Mutating a minibinder against a Streptomyces PspA/IM30 family protein

The target is a PspA/IM30 family protein from Streptomyces.

Target sequence: MSDWGVALIAAGSAIAGSVVTGWLTRSAGFRQAAAAQLAGEEQAAAARLAGEQQAQAVLKTVQQTLEAQARTQQLETKREVYVAFLQAAQALVEDRKRAQGALDEALLAEAQRTYQVLRLEGPDNVTAHAQFLMQAIDDSLADRSVGVAEIEHFLYNYVTVAQRHLLEPWGWMGRSRSYWIAGGTTEPPATAP

Starting binder sequence: SEAALRRRVEELKAELRALEAEAERRGVRIAFSKEPPFNDDDPEANISIASSLIGYVRWRLAQ

The two are predicted to dock like this:
Amino acid sequence: MSDWGVALIAAGSAIAGSVVTGWLTRSAGFRQAAAAQLAGEEQAAAARLAGEQQAQAVLKTVQQTLEAQARTQQLETKREVYVAFLQAAQALVEDRKRAQGALDEALLAEAQRTYQVLRLEGPDNVTAHAQFLMQAIDDSLADRSVGVAEIEHFLYNYVTVAQRHLLEPWGWMGRSRSYWIAGGTTEPPATAP
Amino acid sequence: SEAALRRRVEELKAELRALEAEAERRGVRIAFSKEPPFNDDDPEANISIASSLIGYVRWRLAQ
């Protein structure tokens, strides 16, 4: 049932009451009409306030949408950087499997380039695992008994860490900061977005 | 809690050191020439770093 139906019934009752009571209630009828007019003015003021609140809610929604779009764009940028390094590292691994001697310098340069970009964009844990992989590759160039299997092990570790980072939700940064420990797996009950 | 995270980091570092010592006793070469890039301000990253290195050394020792 709408509030307009209640308001119309109230206004109609006020007018009908003044008609029923006759001449001696003329001053009471004028008071009822004045009260109905004041109620209408207050409803108009409430409608203006509601319109202002609706405008504020729309602005808040637009802000939240823009923030979500920025997070999505940042995630896509990070994904591209992580994948570019992965592809360069995989190419080095495949070249190492085929070659008995020195690595292809062009492949190494590309891996180094994508690694440097990753260092600018990635968090400490992803960057550290990329460093482990590059270090294993560099050690294999020095012929320090680092084989393809070691490089592939660190490649797997890098993929695992990068994938986990890309899948973590960004919208609750406190949850990503709170990092899961054995006793803290659930969100706090009062967490508000 | 942060204290629990830091305690976990120290446990993992101690396990890593024990495994590295075992690898040295057996003459098993480890692929690192530099210290791991631990960051005292980021215990979550340190857990990830230490856990990965522990898994690597165990894998090498199982060879």

Every structure here is predicted, and each effect on binding comes from a computed interface score rather than an experiment.

1. Problem: Binder S52, in helix 2, rests against target H129 and hydrogen-bonds to it. How does S52T compare with the starting design? Solution: Predicted binding is weaker, so the starting design remains the current lead. T52 keeps the bond and also reaches target F132 and N157, contacts that do not explain the decline.

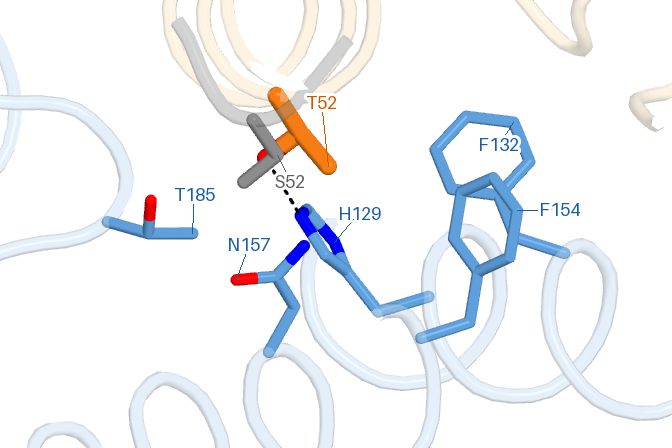
S52T near target H129, F132 and N157, with the old side chain gray, the new one orange and target residues blue. In every panel, a dashed line is a polar contact in that particular model; the description keeps to bonds found in a majority of the models.

2. Problem: Binder S48, in helix 2, only grazes target N125, H129 and V161. What does S48D do? Solution: The modelled interface improves, and this variant becomes the current lead. D48 lies against target N125, hydrogen-bonds to it and forms a salt bridge with target R164. A carboxylate plausibly suits this polar, positively charged patch, though that need not make it essential.

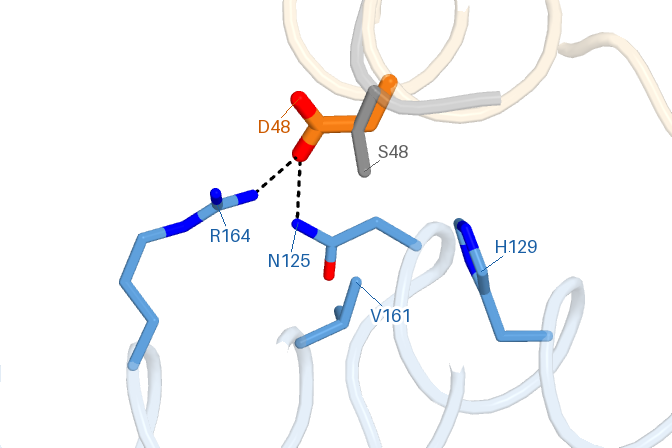
S48D with target N125, H129, V161 and R164.

3. Problem: Binder G55, in helix 2, has marginal contact with target H153. How does G55I fare? Solution: It ranks lower and is dropped. I55 still only brushes H153, so the added bulk apparently buys no useful packing, although the cause of the penalty is unclear.

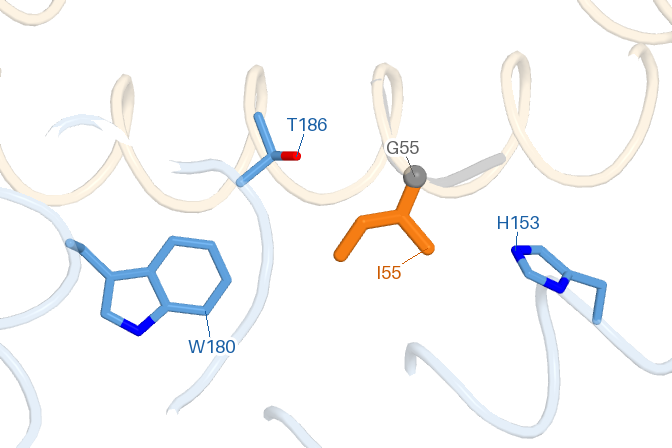
G55I near target H153, W180 and T186, with the old binder overlaid on the new pose.

4. Problem: Binder loop residue N39 hydrogen-bonds to target D124. What follows from N39W? Solution: The mutation is predicted to be severely damaging, and N39 stays. W39 finds no lasting contact and the binder shifts, separating its P37 from target A128 and its D42 and A45 from target D124. A bulky ring probably cannot replace the small amide as an anchor for this loop.

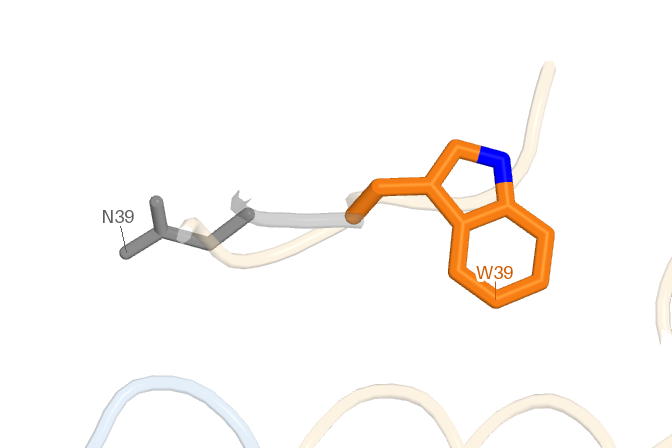
N39W, with the old binder overlaid on the new pose and no target residue near enough to draw.

5. Problem: In the current lead, loop residue F32 lightly touches target Q135 and D139. What is the effect of F32Y? Solution: Predicted binding is essentially unchanged, and the mutation is not kept. Y32 skims target F132, Q135, D139 and F154, while binder S33 gains a backbone hydrogen bond to Q135. Neither aromatic ring seems to seat firmly.

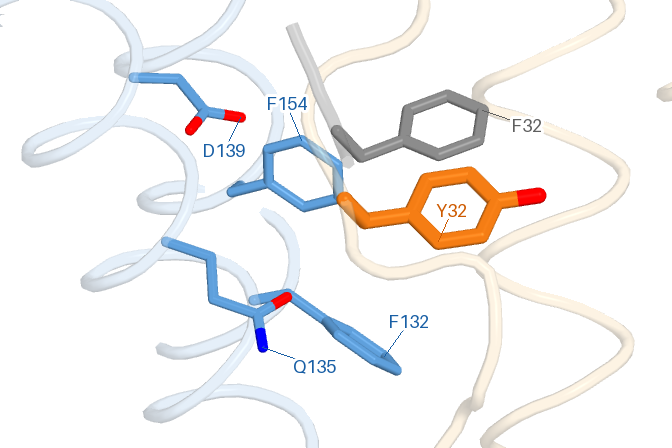
F32Y with target F132, Q135, D139 and F154.

6. Problem: The same binder F32, with its faint contacts to target Q135 and D139, undergoes F32N. Where does this variant rank? Solution: It ranks higher and becomes the current lead. N32 hydrogen-bonds to the backbone of target F132, fits against target F132, Q135 and F154, and makes a backbone hydrogen bond to target D139. Binder R29 also settles against target S145. The compact amide likely lets the loop sit closer than either ring does.

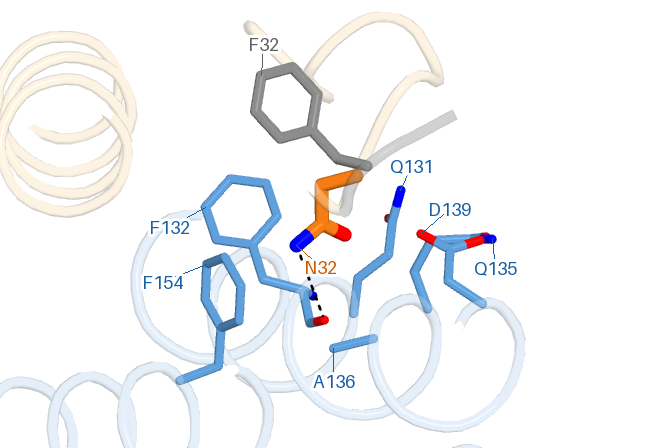
F32N among target F132, Q135, D139 and F154.

7. Problem: In binder helix 2, L53 leans on target F132, and Y56 on target E150, H153 and F154. What happens with L53I+Y56F? Solution: The modelled interface deteriorates sharply, and both are discarded. I53 and F56 keep the same partners, while binder R29 leaves target S145, which hardly explains so large a drop. Altered branching or the missing hydroxyl may matter, but neither is tested alone.

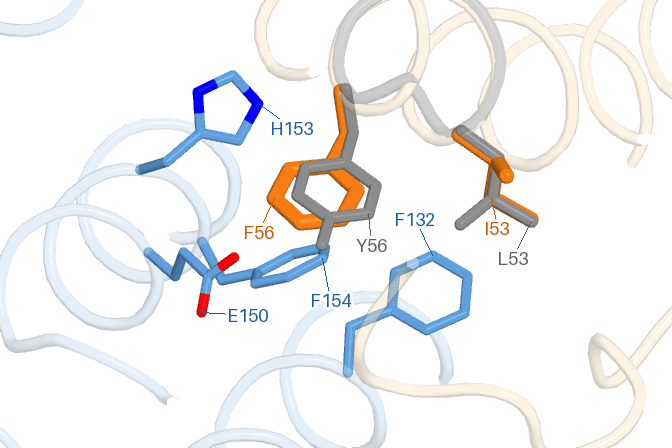
L53I+Y56F near target F132, E150, H153 and F154, with the old binder overlaid on the new pose.

8. Problem: Binder L53 contacts target F132, while G55, in the same helix, grazes target H153. How does L53P+G55D compare? Solution: It is far inferior by the score, so the current lead stands. The binder cannot be placed reliably, leaving its contacts unknown. Proline may disrupt helix 2, though the aspartate could also contribute.

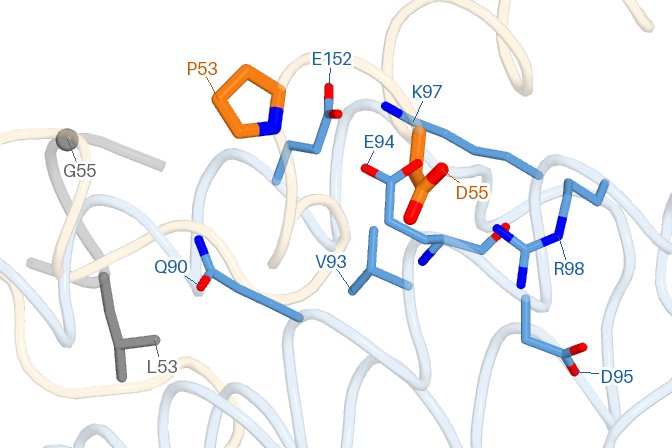
L53P+G55D laid onto the earlier design's pose, with target residues including Q90, E94, K97 and R98.

9. Problem: Binder E10, in helix 1, has no persistent target contact. What does E10A do? Solution: It is predicted to be tolerated, but is not carried forward. A10 is equally unengaged, presumably because this position lies outside the interface.

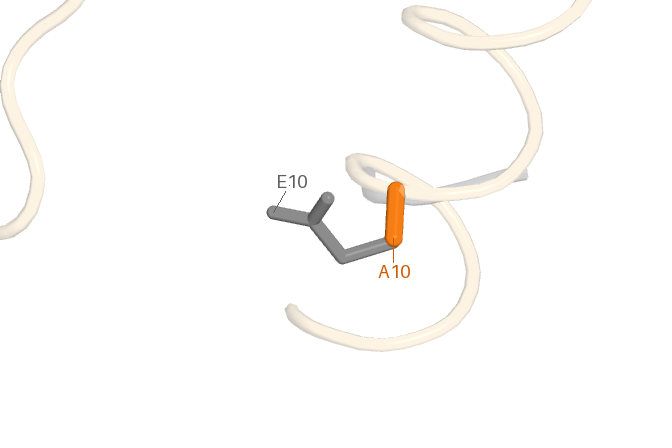
E10A, with no target residue close enough to draw.

10. Problem: Binder E20, in helix 1, lacks a stable target contact, and binder loop residue D42 sits near the likewise negative target D124. What comes of E20W+D42N? Solution: Predicted binding is stronger, and both mutations enter the current lead. N42 hydrogen-bonds to D124, while W20 remains unengaged. Exchanging charge repulsion for a hydrogen bond is the likeliest reason, but no variant separates the two mutations.

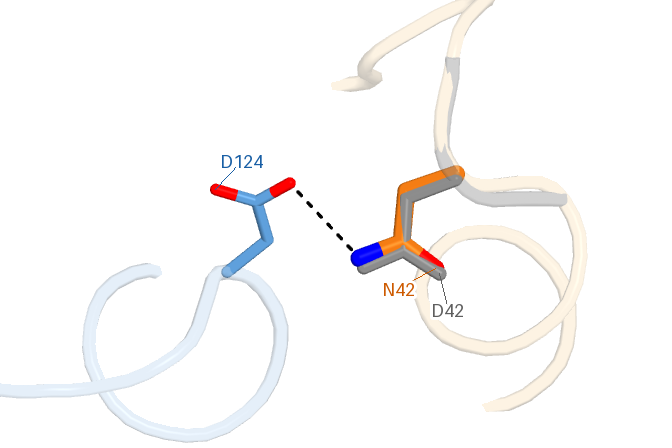
D42N beside target D124, with the old binder overlaid on the new pose.

11. Problem: Binder E2, in helix 1, has no regular target partner, whereas binder D48 hydrogen-bonds to target N125 and pairs with target R164. How does E2R+D48A fare? Solution: It ranks about level, and the current lead is retained. R2 finds no partner, and A48 gives up the aspartate's interactions, merely brushing target H129. The contacts do not explain the absence of a penalty; the salt bridge may be dispensable here, or E2R may compensate.

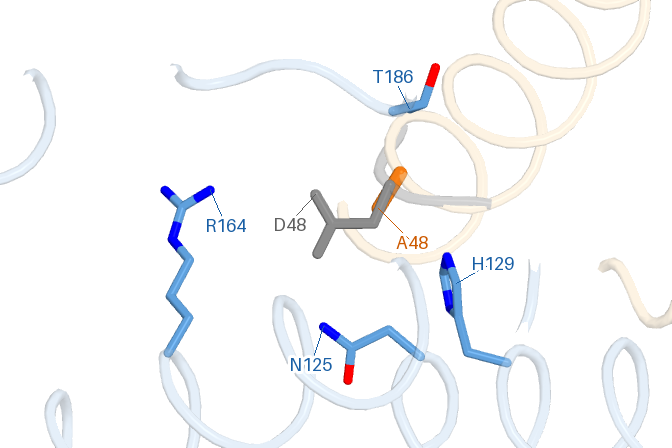
D48A with target N125, H129 and R164.

12. Problem: Binder E44, in helix 2, lies against target W180. What is the result of E44M? Solution: The modelled interface holds steady, and E44 stays. M44 has no sustained target contact, suggesting that touching W180 from here contributes little.

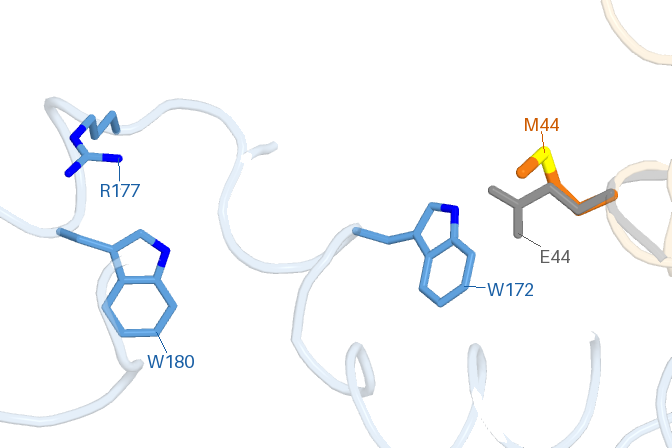
E44M near target W172, R177 and W180.

13. Problem: Binder S52 still touches and hydrogen-bonds to target H129. What does S52T do in the current lead? Solution: This time it is comparable by the score, and serine is kept. T52 preserves the bond and adds target F132, F154 and N157 as neighbours. The extra methyl group's cost seems to depend on context, but it helps in neither background.

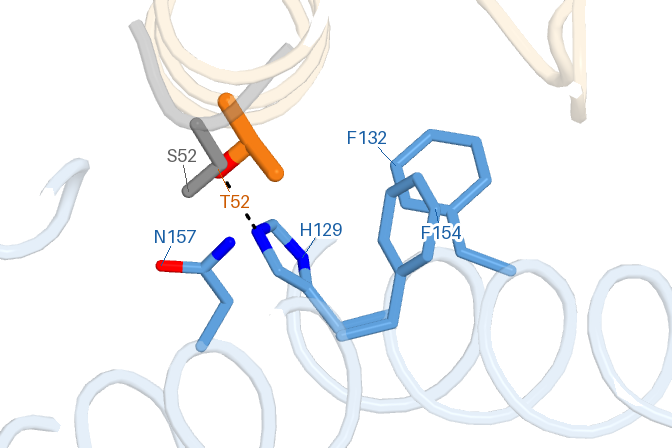
S52T with target H129, F132, F154 and N157.

14. Problem: Binder loop residue I30 makes no consistent target contact. Where does I30T rank? Solution: It ranks alongside the current lead and is not adopted. T30 grazes target V146; binder A31 and L53 gain contact with target A136 and F154, respectively, and binder N32 picks up a backbone hydrogen bond to target D139. These may be minor adjustments with little net value.

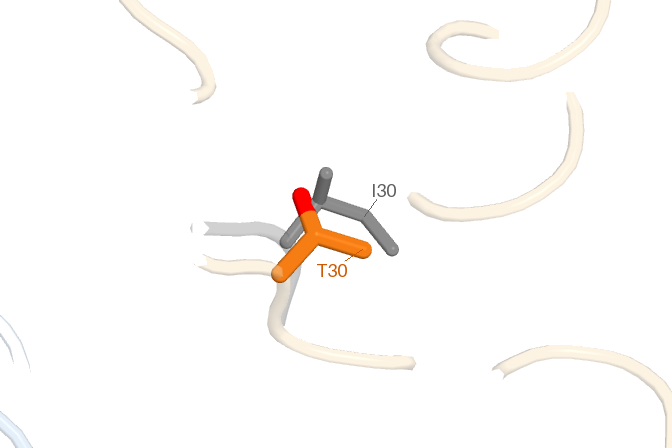
I30T, with no target residue within drawing distance.

15. Problem: Binder F38, also in the loop, has no stable target partner. What follows from F38Y? Solution: Predicted binding stays about the same, and F38 remains. Y38 is similarly uninvolved, so its hydroxyl apparently finds nothing on the target to bond with.

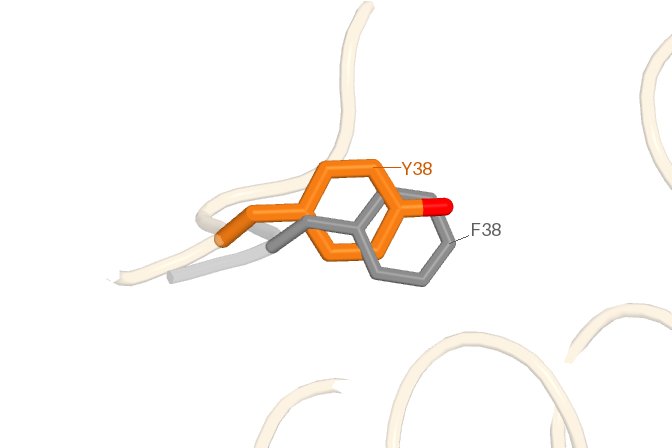
F38Y, with no target residue near enough to show.

16. Problem: Binder E44 rests on target W180. What does the charge reversal E44R do? Solution: It is predicted to be tolerated, without displacing the current lead. Like methionine, arginine forms no lasting contact here, which again suggests a peripheral position.

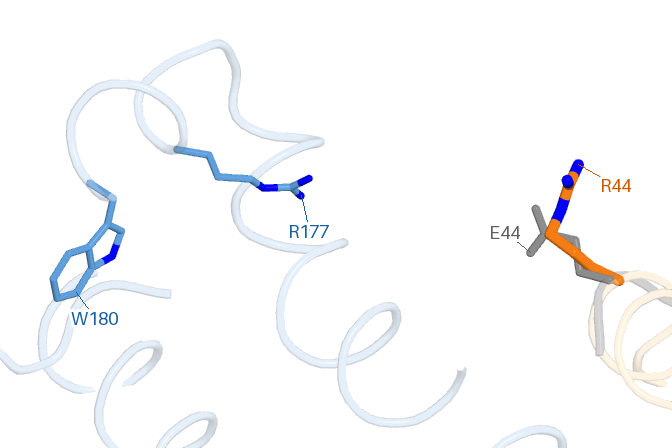
E44R near target R177 and W180.

The best design overall carries E20W+F32N+D42N+S48D, ranks far higher than the start and has a confidently predicted interface.

Final binder sequence: SEAALRRRVEELKAELRALWAEAERRGVRIANSKEPPFNDDNPEANIDIASSLIGYVRWRLAQ

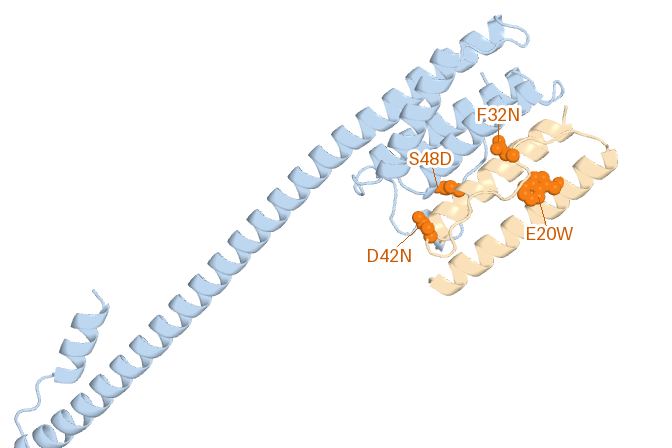
The whole final complex, with the target pale blue, the binder pale orange and side chains that differ from the start as orange spheres.

The predictions favor a binder whose helix 2 covers the target's aromatic surface with hydrophobic and aromatic side chains. Binder I49 and L53 sit on target F132, binder Y56 on target H153 and F154, and binder W59 on target A149 and H153, while binder R60 forms a salt bridge with target E150. Of these binder positions, only 53 and 56 are mutated, never singly, and the results support keeping leucine and tyrosine.

Around that core, the predictions favor compact polar binder residues: asparagine at 32 for the backbone of target F132, asparagines at 39 and probably 42 for target D124, and serine at 52 for target H129. Aspartate at 48 suits target N125 and R164, though it appears replaceable. In the binder, avoid tryptophan at 39, isoleucine at 55, the pairs L53I+Y56F and L53P+G55D, and probably negative charge facing target D124.